# Interface review of a minibinder against Dps

Target, the DNA starvation/stationary phase protection protein Dps from unclassified Euryarchaeota: MGGFMERAKRRKEGAALNRNVQERLVRGLNLNLANMTSMATAYKQAHWNLQGPGFAQLHELFDRFADQTREYADLVAERAVQLHGTSHGTIEGAVKETTLSPFPLDEHRQDVLLAALVERASAAIAEIRGGIDASEEDLPTQDVYIEIARGLEKQEWMLRSHLTG

Starting binder, 77 residues: NKRLKEALREYAKYAAEQLISKIKNGYSIGNPEHQFARVLRYASKKTLKKMLKELKKYKTPEAKKLYKILKKVLKNQ

Backbone model:
């Protein structure tokens, strides 16, 4: 009873989602967790160090975007666990796995901080949209990616708008 | 957008300087194909060539990896 039935259950669960697909989805969710973690800390860094004519507005905007991005980190982390994986949300993991370029530490110039945030948001959006494409076999995971894509694309649009003209 | 392009060039210059500093001081540069290739596309040819010249001074595996990536980035400009 025990060993055979337990192995049959594991095969059925893997066959239902396909183990290869499940593992790929979890890896993608953890990559995006690293990116959301990296983005959130960069928004706080910019929030603390920003100087310039847009200070009052951007100080608040960056803080709001940091909060939104941490909520997105939570979405991908919890989805990975719901798919029977493990979320990898440590600082050490984010440093190792993120696809985002380093954020300037000693930068106060509004335009440079904005450009860095735009480039990093664009890179994060590319990974999220890759997740949409990779998750067609699991619509609830795809729906998580679509929500985040809409949110990040709005962030990028608002950031770019400060650099027009 | 001229303003955005100028700011991205400044950011790319920062990223290039950080990478060289890490190589010089023996620090890890992570996975440079993931973390730097996108931003280095905005770097000037002058910045990229300066990086290549500096990287020739180092024989570490990380310096060699970065050198190959920069050659590819420069070739595609």
């Amino acid at each position: 009873m025990g060993g055979f039935m337990e192995r049959a259950k594991r095969r059925k669960e893997g066959a239902a989602l396909n183990r290869n697909v499940q593992e790929r989805l979890v890896r993608g969710l953890n990559l995006n967790l690293a990116n959301m973690t990296s983005m959130a800390t960069a928004y706080k860094q910019a929030h603390w160090n920003l100087q310039g004519p847009g200070f009052a507005q951007l100080h608040e905007l960056f803080d709001r975007f940091a909060d939104q991005t941490r909520e997105y980190a939570d979405l991908v982390a919890e989805r990975a666990v719901q798919l029977h994986g493990t979320s990898h949300g440590t600082i050490e993991g984010a440093v190792k796995e993120t696809t985002l370029s380093p954020f300037p530490l000693d930068e106060h110039r509004q335009d440079v901080l904005l450009a860095a945030l735009v480039e990093r948001a664009s890179a994060a959006i590319a990974e999220i949209r890759g997740g949409i494409d990779a998750s067609e076999e699991d619509l609830p995971t795809q729906d998580v990616y679509i929500e985040i894509a809409r949110g990040l694309e709005k962030q990028e649009w608002m950031l770019r708008s400060h650099l027009t003209g | 957008n001229k303003r955005l392009k100028e700011a991205l060039r400044e950011y790319a210059k920062y990223a290039a300087e950080q990478l060289i500093s890490k190589i010089k001081n023996g620090y890890s540069i992570g996975n440079p194909e993931h973390q730097f290739a996108r931003v280095l596309r905005y770097a000037s040819k002058k910045t990229l060539k300066k990086m290549l010249k500096e990287l020739k001074k180092y024989k570490t595996p990380e310096a060699k990896k970065l050198y190959k990536i920069l050659k590819k980035v420069l070739k595609n400009q």

The site on the target combined a helical face, running from Asp111 to Ala123, with an adjoining loop that included Thr99, Ser101, Pro102 and Pro104. Leu163 lay at one edge. The binder's first helix lay across the helical face and part of the loop, while its second helix met the loop and the target's Glu119. Throughout, residues numbered 95 or higher belong to the target, and all edits are in the binder.

All structures and effects described here came from computation, with no experimental measurement. Each candidate was built on the best design so far, called the parent sequence, and compared with it.

## The two contact helices

The first candidate was L4I+Y11T+Y14V. Leu4 had rested on the target's Ala115 and Leu163. Tyr11 had hydrogen-bonded to the Pro102 backbone and lain against Pro104, Ala116 and Glu119, while Tyr14 had touched Pro104 and bonded to the Leu105 backbone. If tested, this candidate should come out behind the parent sequence. It yielded no reliable binding pose, so the cost could not be traced to any one edit.

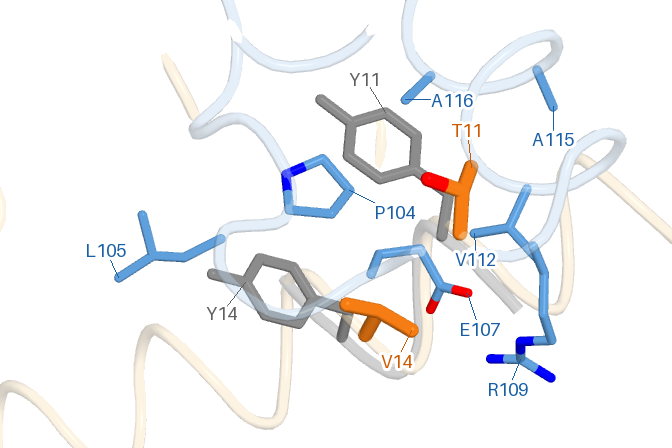
Y11T and Y14V near the target's Pro104, Leu105 and Ala116, with old side chains in gray, new ones in orange and target residues in blue. These views use one predicted model apiece and draw its polar contacts as dashes; the discussion ignores those that don't recur across predictions.

H34K+R38N changed the second helix. His34 had leaned on the target's Thr99, and Arg38 had formed a salt bridge with Glu119, a hydrogen bond with Ser122 and a contact with Ala123. The modelled interaction kept about the strength of the parent sequence, which was retained. Lys34 only grazed Glu127, and Asn38 found no stable partner. The contacts did not explain why losing them cost so little.

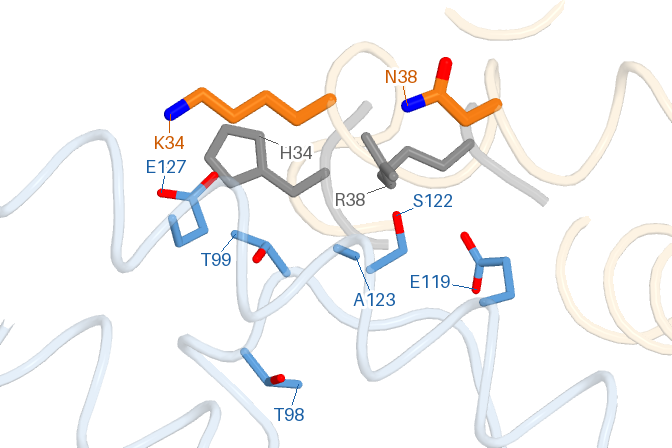
R38N and H34K with the target's Thr99, Glu119, Ser122 and Glu127.

A7D+Y11W replaced Ala7, which sat against the target's Asp111, and Tyr11, which spanned the loop and the helical face. Introducing the pair greatly decreased predicted affinity, and no dependable pose emerged. Aspartate may have been repelled by Asp111, or tryptophan may have been too bulky, but the two effects were not separated.

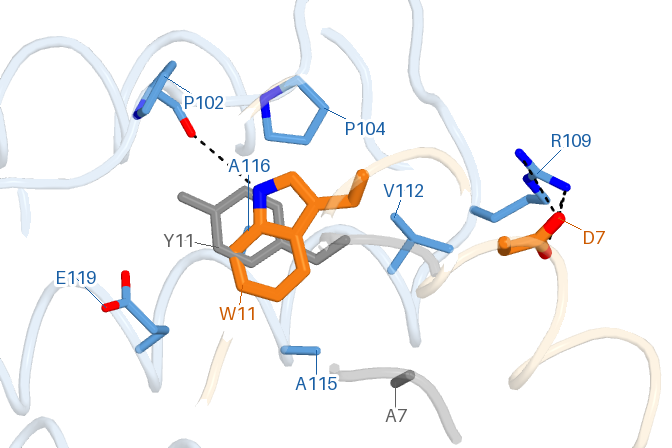
Y11W and A7D with the target's Pro102, Pro104, Ala116 and Glu119.

Y14I exchanged the tyrosine that touched the target's Pro104 and bonded to the Leu105 backbone. The substitution greatly enhanced predicted affinity and was carried forward. Ile14 still lay on Pro104, and the binder's Gln18 now bonded to the Leu105 backbone. Glu10 gained packing against Arg109, and Arg38 against Glu119, though its bond to Ser122 disappeared. The compact isoleucine probably covered the proline while leaving Gln18 room to reach the loop.

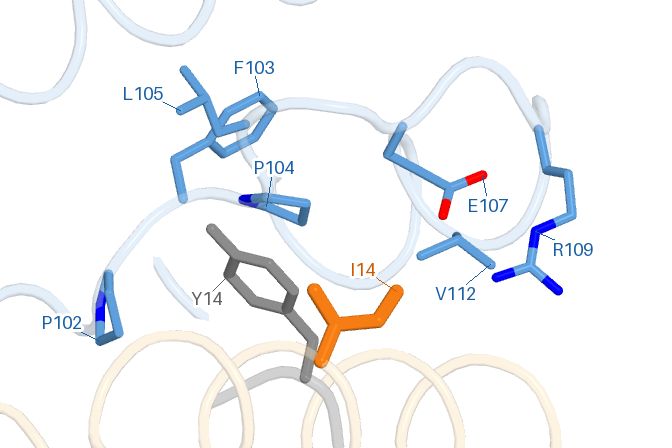
Y14I beside the target's Pro102, Phe103, Pro104 and Leu105.

Y11N put a short amide in place of the ring that contacted the target's Pro102, Pro104, Ala116 and Glu119. In a test, it would be expected to fall far behind the parent sequence. Asn11 reached only Ala116. Although Val39 gained contact with Glu119, Leu4 left Ala115, Leu8 left Glu119 and Gln18 lost its bond to Leu105. The tyrosine therefore seemed to help seat the whole first helix.

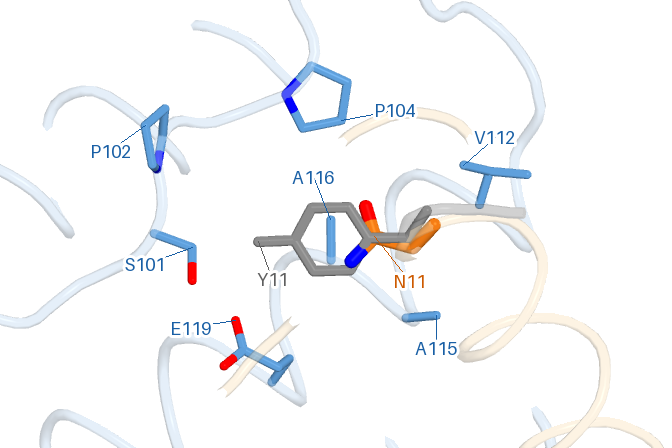
Y11N among the target's Pro102, Pro104, Ala116 and Glu119.

H34K+K50N altered His34, on the target's Thr99, and Lys50, which had no lasting target contact. The modelled interaction gained strength, and this candidate became the parent sequence. Lys34 stayed on Thr99 and Asn50 remained out of contact, while Gln35 lost a bond to Ser101 and Arg38 its packing on Glu119. These contacts did not account for the gain, and neither edit was tried alone.

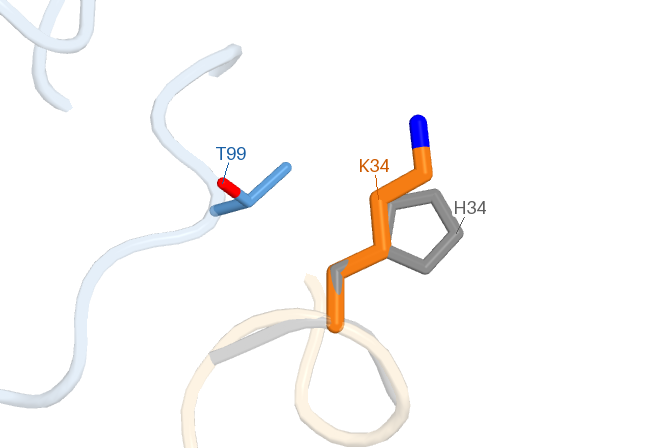
H34K next to the target's Thr99.

## The charged patch and the periphery

R3A+E10L+I14M changed Arg3, which paired with the target's Asp111 and touched Leu163; Glu10, which paired with Arg109 and touched Val112; and Ile14, on Pro104. Introducing these edits sharply decreased predicted affinity. Ala3 merely brushed Thr164 and Gly165, Leu10 kept only Val112, and Met14 met Pro104 and Glu107. Gln18 also lost its bond to Leu105. Removing the salt bridges was a plausible cause, though the methionine could have contributed.

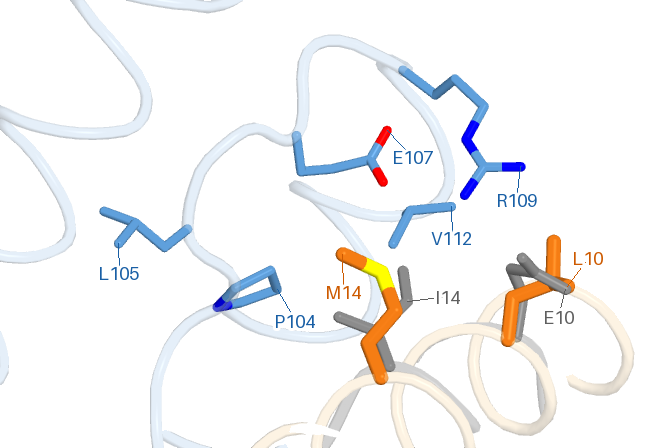
I14M and E10L with the target's Pro104, Glu107, Arg109 and Val112.

R3H+L8I+E10W replaced the same partners of the target's Asp111 and Arg109, along with Leu8, which lay on Ala115 and Glu119. Together the edits strongly reduced predicted affinity. His3 retained Leu163 and Trp10 retained Val112, but the salt bridges were gone. Ile8 scarcely reached Ala115, and Leu4 slipped off Leu163. Nonpolar contact apparently could not replace charge pairing, although poorer packing at position 8 was another possible cause.

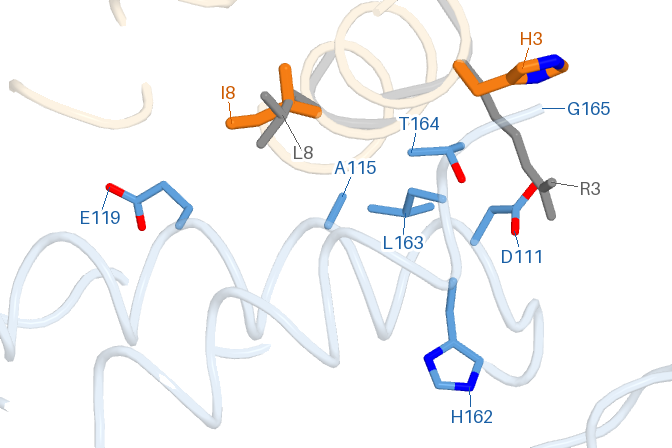
R3H and L8I with the target's Asp111, Ala115, Glu119 and Leu163.

N76A changed a residue in the binder's fourth helix that made no sustained contact with the target. If tested, it should come out about level with the parent sequence. Ala76 was likewise away from the interface, which probably explained the neutral result. The edit was not kept.

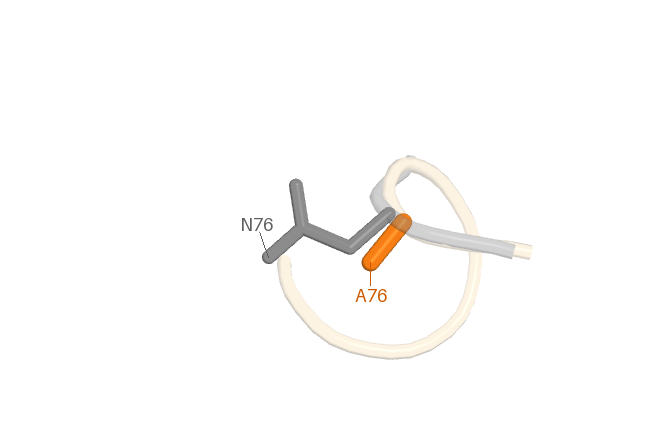
N76A, with no target residue close enough to be drawn.

## The target's proline loop

Y11E+V39R placed charges at Tyr11, which bridged the target's Pro102 and Pro104 to Ala116 and Glu119, and at Val39, which rested on Ser101. The modelled interaction lost a great deal of strength, and the binder had no trustworthy pose. Glutamate near Glu119 might have been repelled, and arginine might have crowded the loop, but neither idea could be checked.

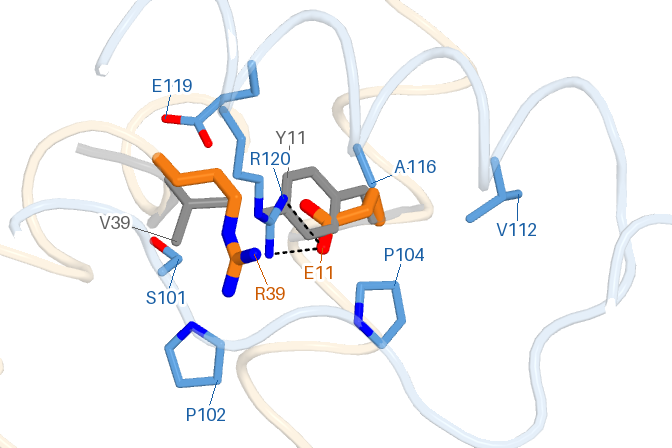
Y11E and V39R with the target's Ser101, Pro102, Pro104 and Glu119.

Q18M+F36Q replaced Gln18, by then hydrogen-bonded to the target's backbone at Phe103 and Leu105, and Phe36, which lay on Pro102. Introducing them decreased predicted affinity. Met18 settled against Pro102 and Phe103, and Gln36 still touched Pro102. Methionine could not reproduce the amide's hydrogen bonds, and glutamine offered the proline less nonpolar surface, so either edit may have mattered.

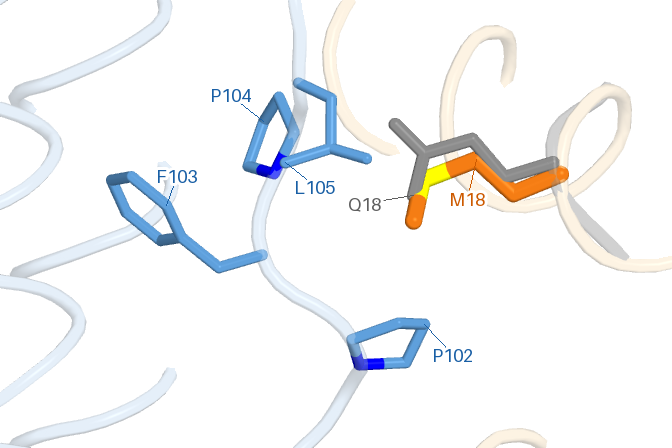
Q18M beside the target's Pro102, Phe103 and Leu105.

V39I+Y42I+L74I changed Val39, on the target's Ser101; Tyr42, which only skimmed Glu119; and Leu74, outside the interface. The combination enhanced predicted affinity and became the parent sequence. Each isoleucine kept much the same relationship to the target as its predecessor, but the binder's Asn31 gained a hydrogen bond to the Lys96 backbone. A subtle repositioning along the loop may have helped, though no single edit could be credited.

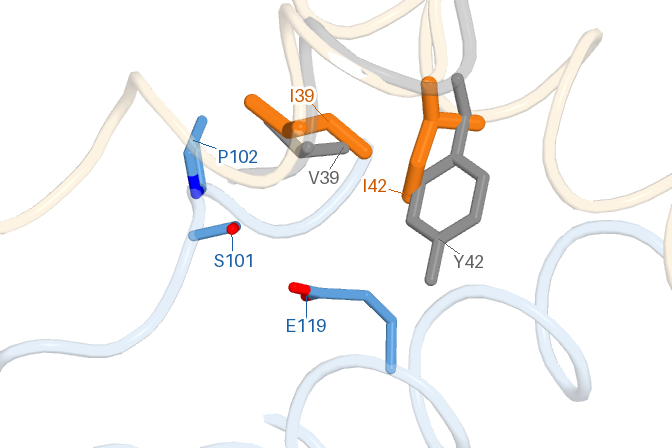
V39I and Y42I with the target's Ser101, Pro102 and Glu119.

## Around the target's Asp111 and Glu119

R3L+A15G replaced Arg3, the partner of the target's Asp111 and Leu163, and Ala15, which lightly touched Pro102. In a test, this candidate would be expected to trail the parent sequence. Leu3 kept Leu163 without the salt bridge, and Gly15 made no stable contact. Tyr11 gained a hydrogen bond to Glu119, but Leu8 left that residue and Ile39 left Ser101. The lost charge or a glycine-loosened helix could have been responsible.

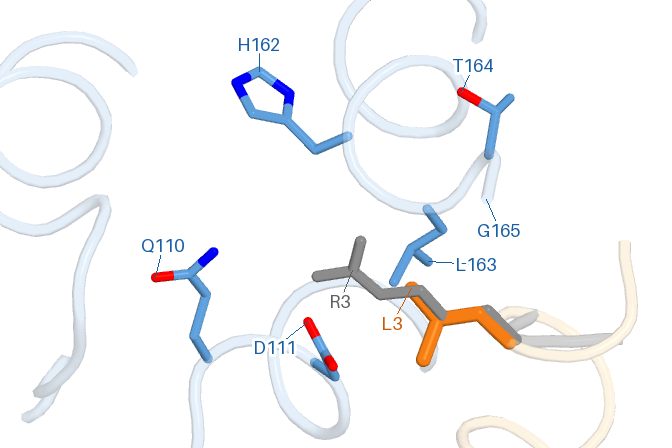
R3L with the target's Asp111, His162 and Leu163.

Y11R substituted arginine for the tyrosine that bonded to the target's Pro102 backbone and lay against Pro104, Ala116 and Glu119. The modelled interaction lost much of its strength. Arg11 preserved the Pro102 bond and the Ala116 contact and even formed a salt bridge with Glu119. However, it no longer covered Pro104, Leu8 left Glu119, and Gln18 lost its bonds to the loop. Tyrosine's particular shape seemed to matter more than an added charge pair.

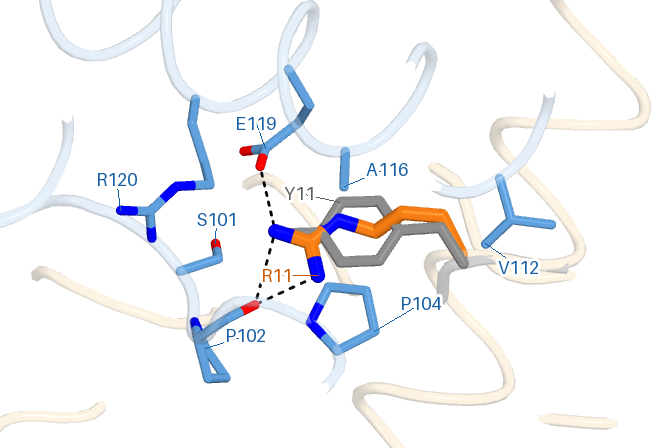
Y11R among the target's Pro102, Pro104, Ala116 and Glu119.

R38N was then tried alone. In this parent sequence, Arg38 hydrogen-bonded to the target's Thr99 backbone and to Ser101, and paired with Glu119. Introducing asparagine decreased predicted affinity. Asn38 made only glancing contact with Ser101, Glu119 and Ala123, and Asn31 lost its bond to Lys96. The short, neutral side chain probably could not link loop and helix. H34K may have masked this cost in the earlier pairing, although the parent sequence also differed.

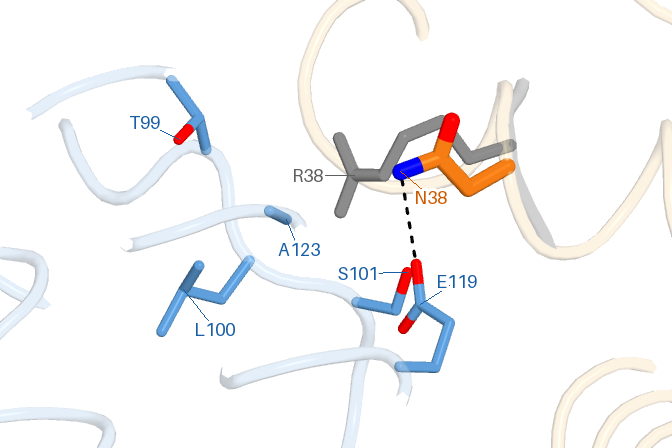
R38N with the target's Thr99, Ser101, Glu119 and Ala123.

N1D+R38Y changed Asn1, in faint contact with the target's Leu163, and Arg38, with its links to Thr99, Ser101 and Glu119. The pair greatly reduced predicted affinity. Asp1 only brushed Leu163, Thr164 and Gly165, while Tyr38 lay against Glu119 without arginine's polar bonds. Leu8 lost Glu119 and Asn31 lost Lys96. Bulk seemed a poor substitute for charge at position 38, though the share due to N1D was unknown.

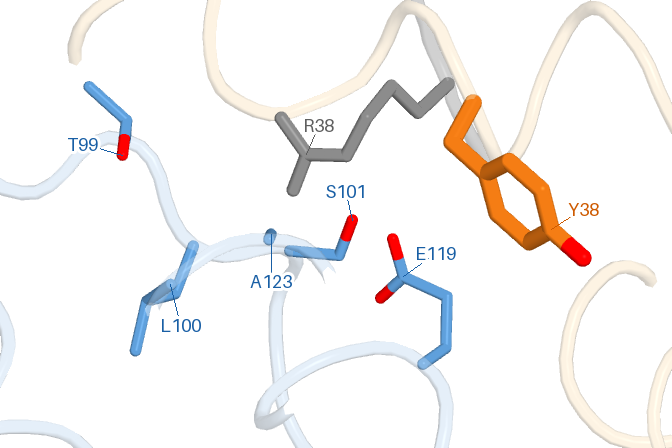
R38Y with the target's Thr99, Ser101 and Glu119.

L4A+R38Q shortened Leu4, on the target's Leu163, and neutralized Arg38, the partner of Thr99, Ser101 and Glu119. If tested, it should come out far behind the parent sequence. Ala4 still touched Leu163, but Gln38 hardly reached Glu119 or Ala123. Arg3 gained a bond to the His162 backbone, while Leu8 and Asn31 again lost Glu119 and Lys96, respectively. The loss of arginine's bonds likely compounded any cost of the smaller side chain at position 4.

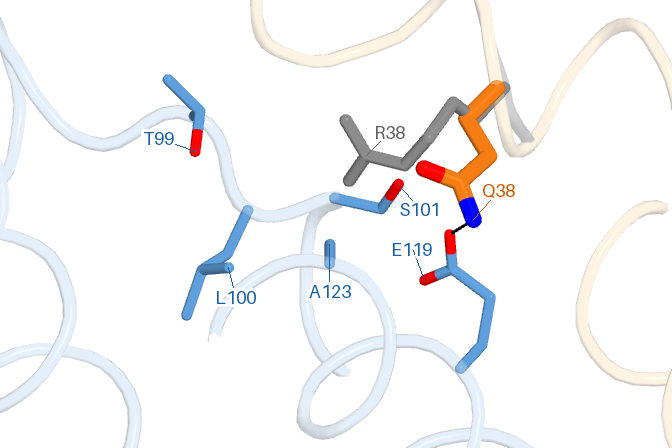
R38Q with the target's Thr99, Ser101, Glu119 and Ala123.

L8Y enlarged the leucine that rested on the target's Ala115 and Glu119. The modelled interaction lost strength against the parent sequence. Tyr8 touched the same residues, but the distant bond between Asn31 and Lys96 disappeared. The ring may have shifted the binder slightly, though its local contacts did not explain the loss.

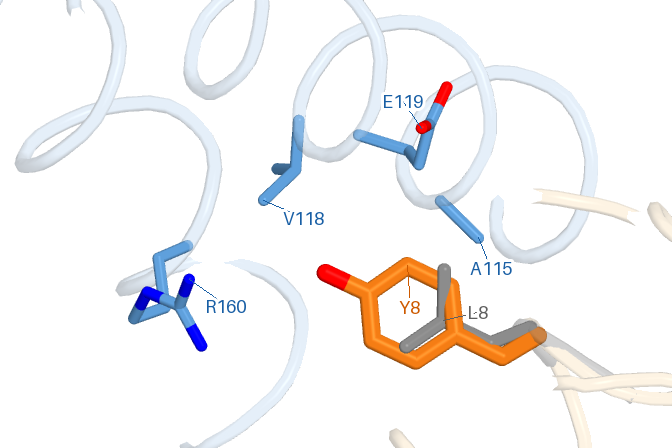
L8Y beside the target's Ala115, Val118, Glu119 and Arg160.

## The assembled interface

The best design carried Y14I+H34K+V39I+Y42I+K50N+L74I. It was predicted to bind far more strongly than the starting binder, with a confidently modelled interface.

Its sequence: NKRLKEALREYAKIAAEQLISKIKNGYSIGNPEKQFARILRIASKKTLKNMLKELKKYKTPEAKKLYKILKKVIKNQ

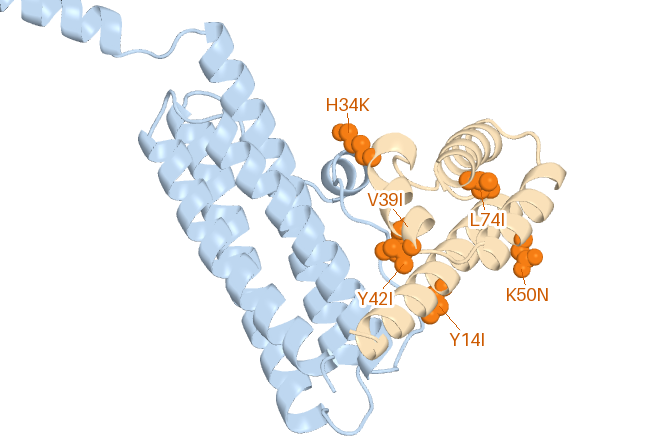
The whole final complex, with the target in pale blue, the binder in pale orange and side chains that differ from the start as orange spheres.

Along the target's proline loop, the predictions favored tyrosine at binder position 11, reaching from Pro102 and Pro104 to Ala116 and Glu119, and isoleucine at 14, on Pro104. Y14I was the only improvement isolated to one edit. They also favored keeping Gln18 to bond with the Phe103 and Leu105 backbone and Phe36 to cover Pro102, although those two were only edited together.

On the helical face and its margins, the favored pattern was complementary charge around leucine packing. The binder's Arg38 paired with Glu119 while bonding to Thr99 and Ser101. With support only from combined edits, Arg3 paired with Asp111 and Glu10 with Arg109. Leu4 lay on Leu163, Leu8 on Ala115 and Glu119, and the small Ala7 on Asp111. Further along the target's loop, Ile39 met Ser101, Lys34 paired with Glu97, Asn31 bonded to the Lys96 backbone, and Gln35 to that of Val95 and Thr98.

The predictions argued against replacing Tyr11, even with a residue offering a new salt bridge, and against neutral side chains at 38, an aromatic ring at 8, or trading the charges at 3 and 10 for nonpolar contact.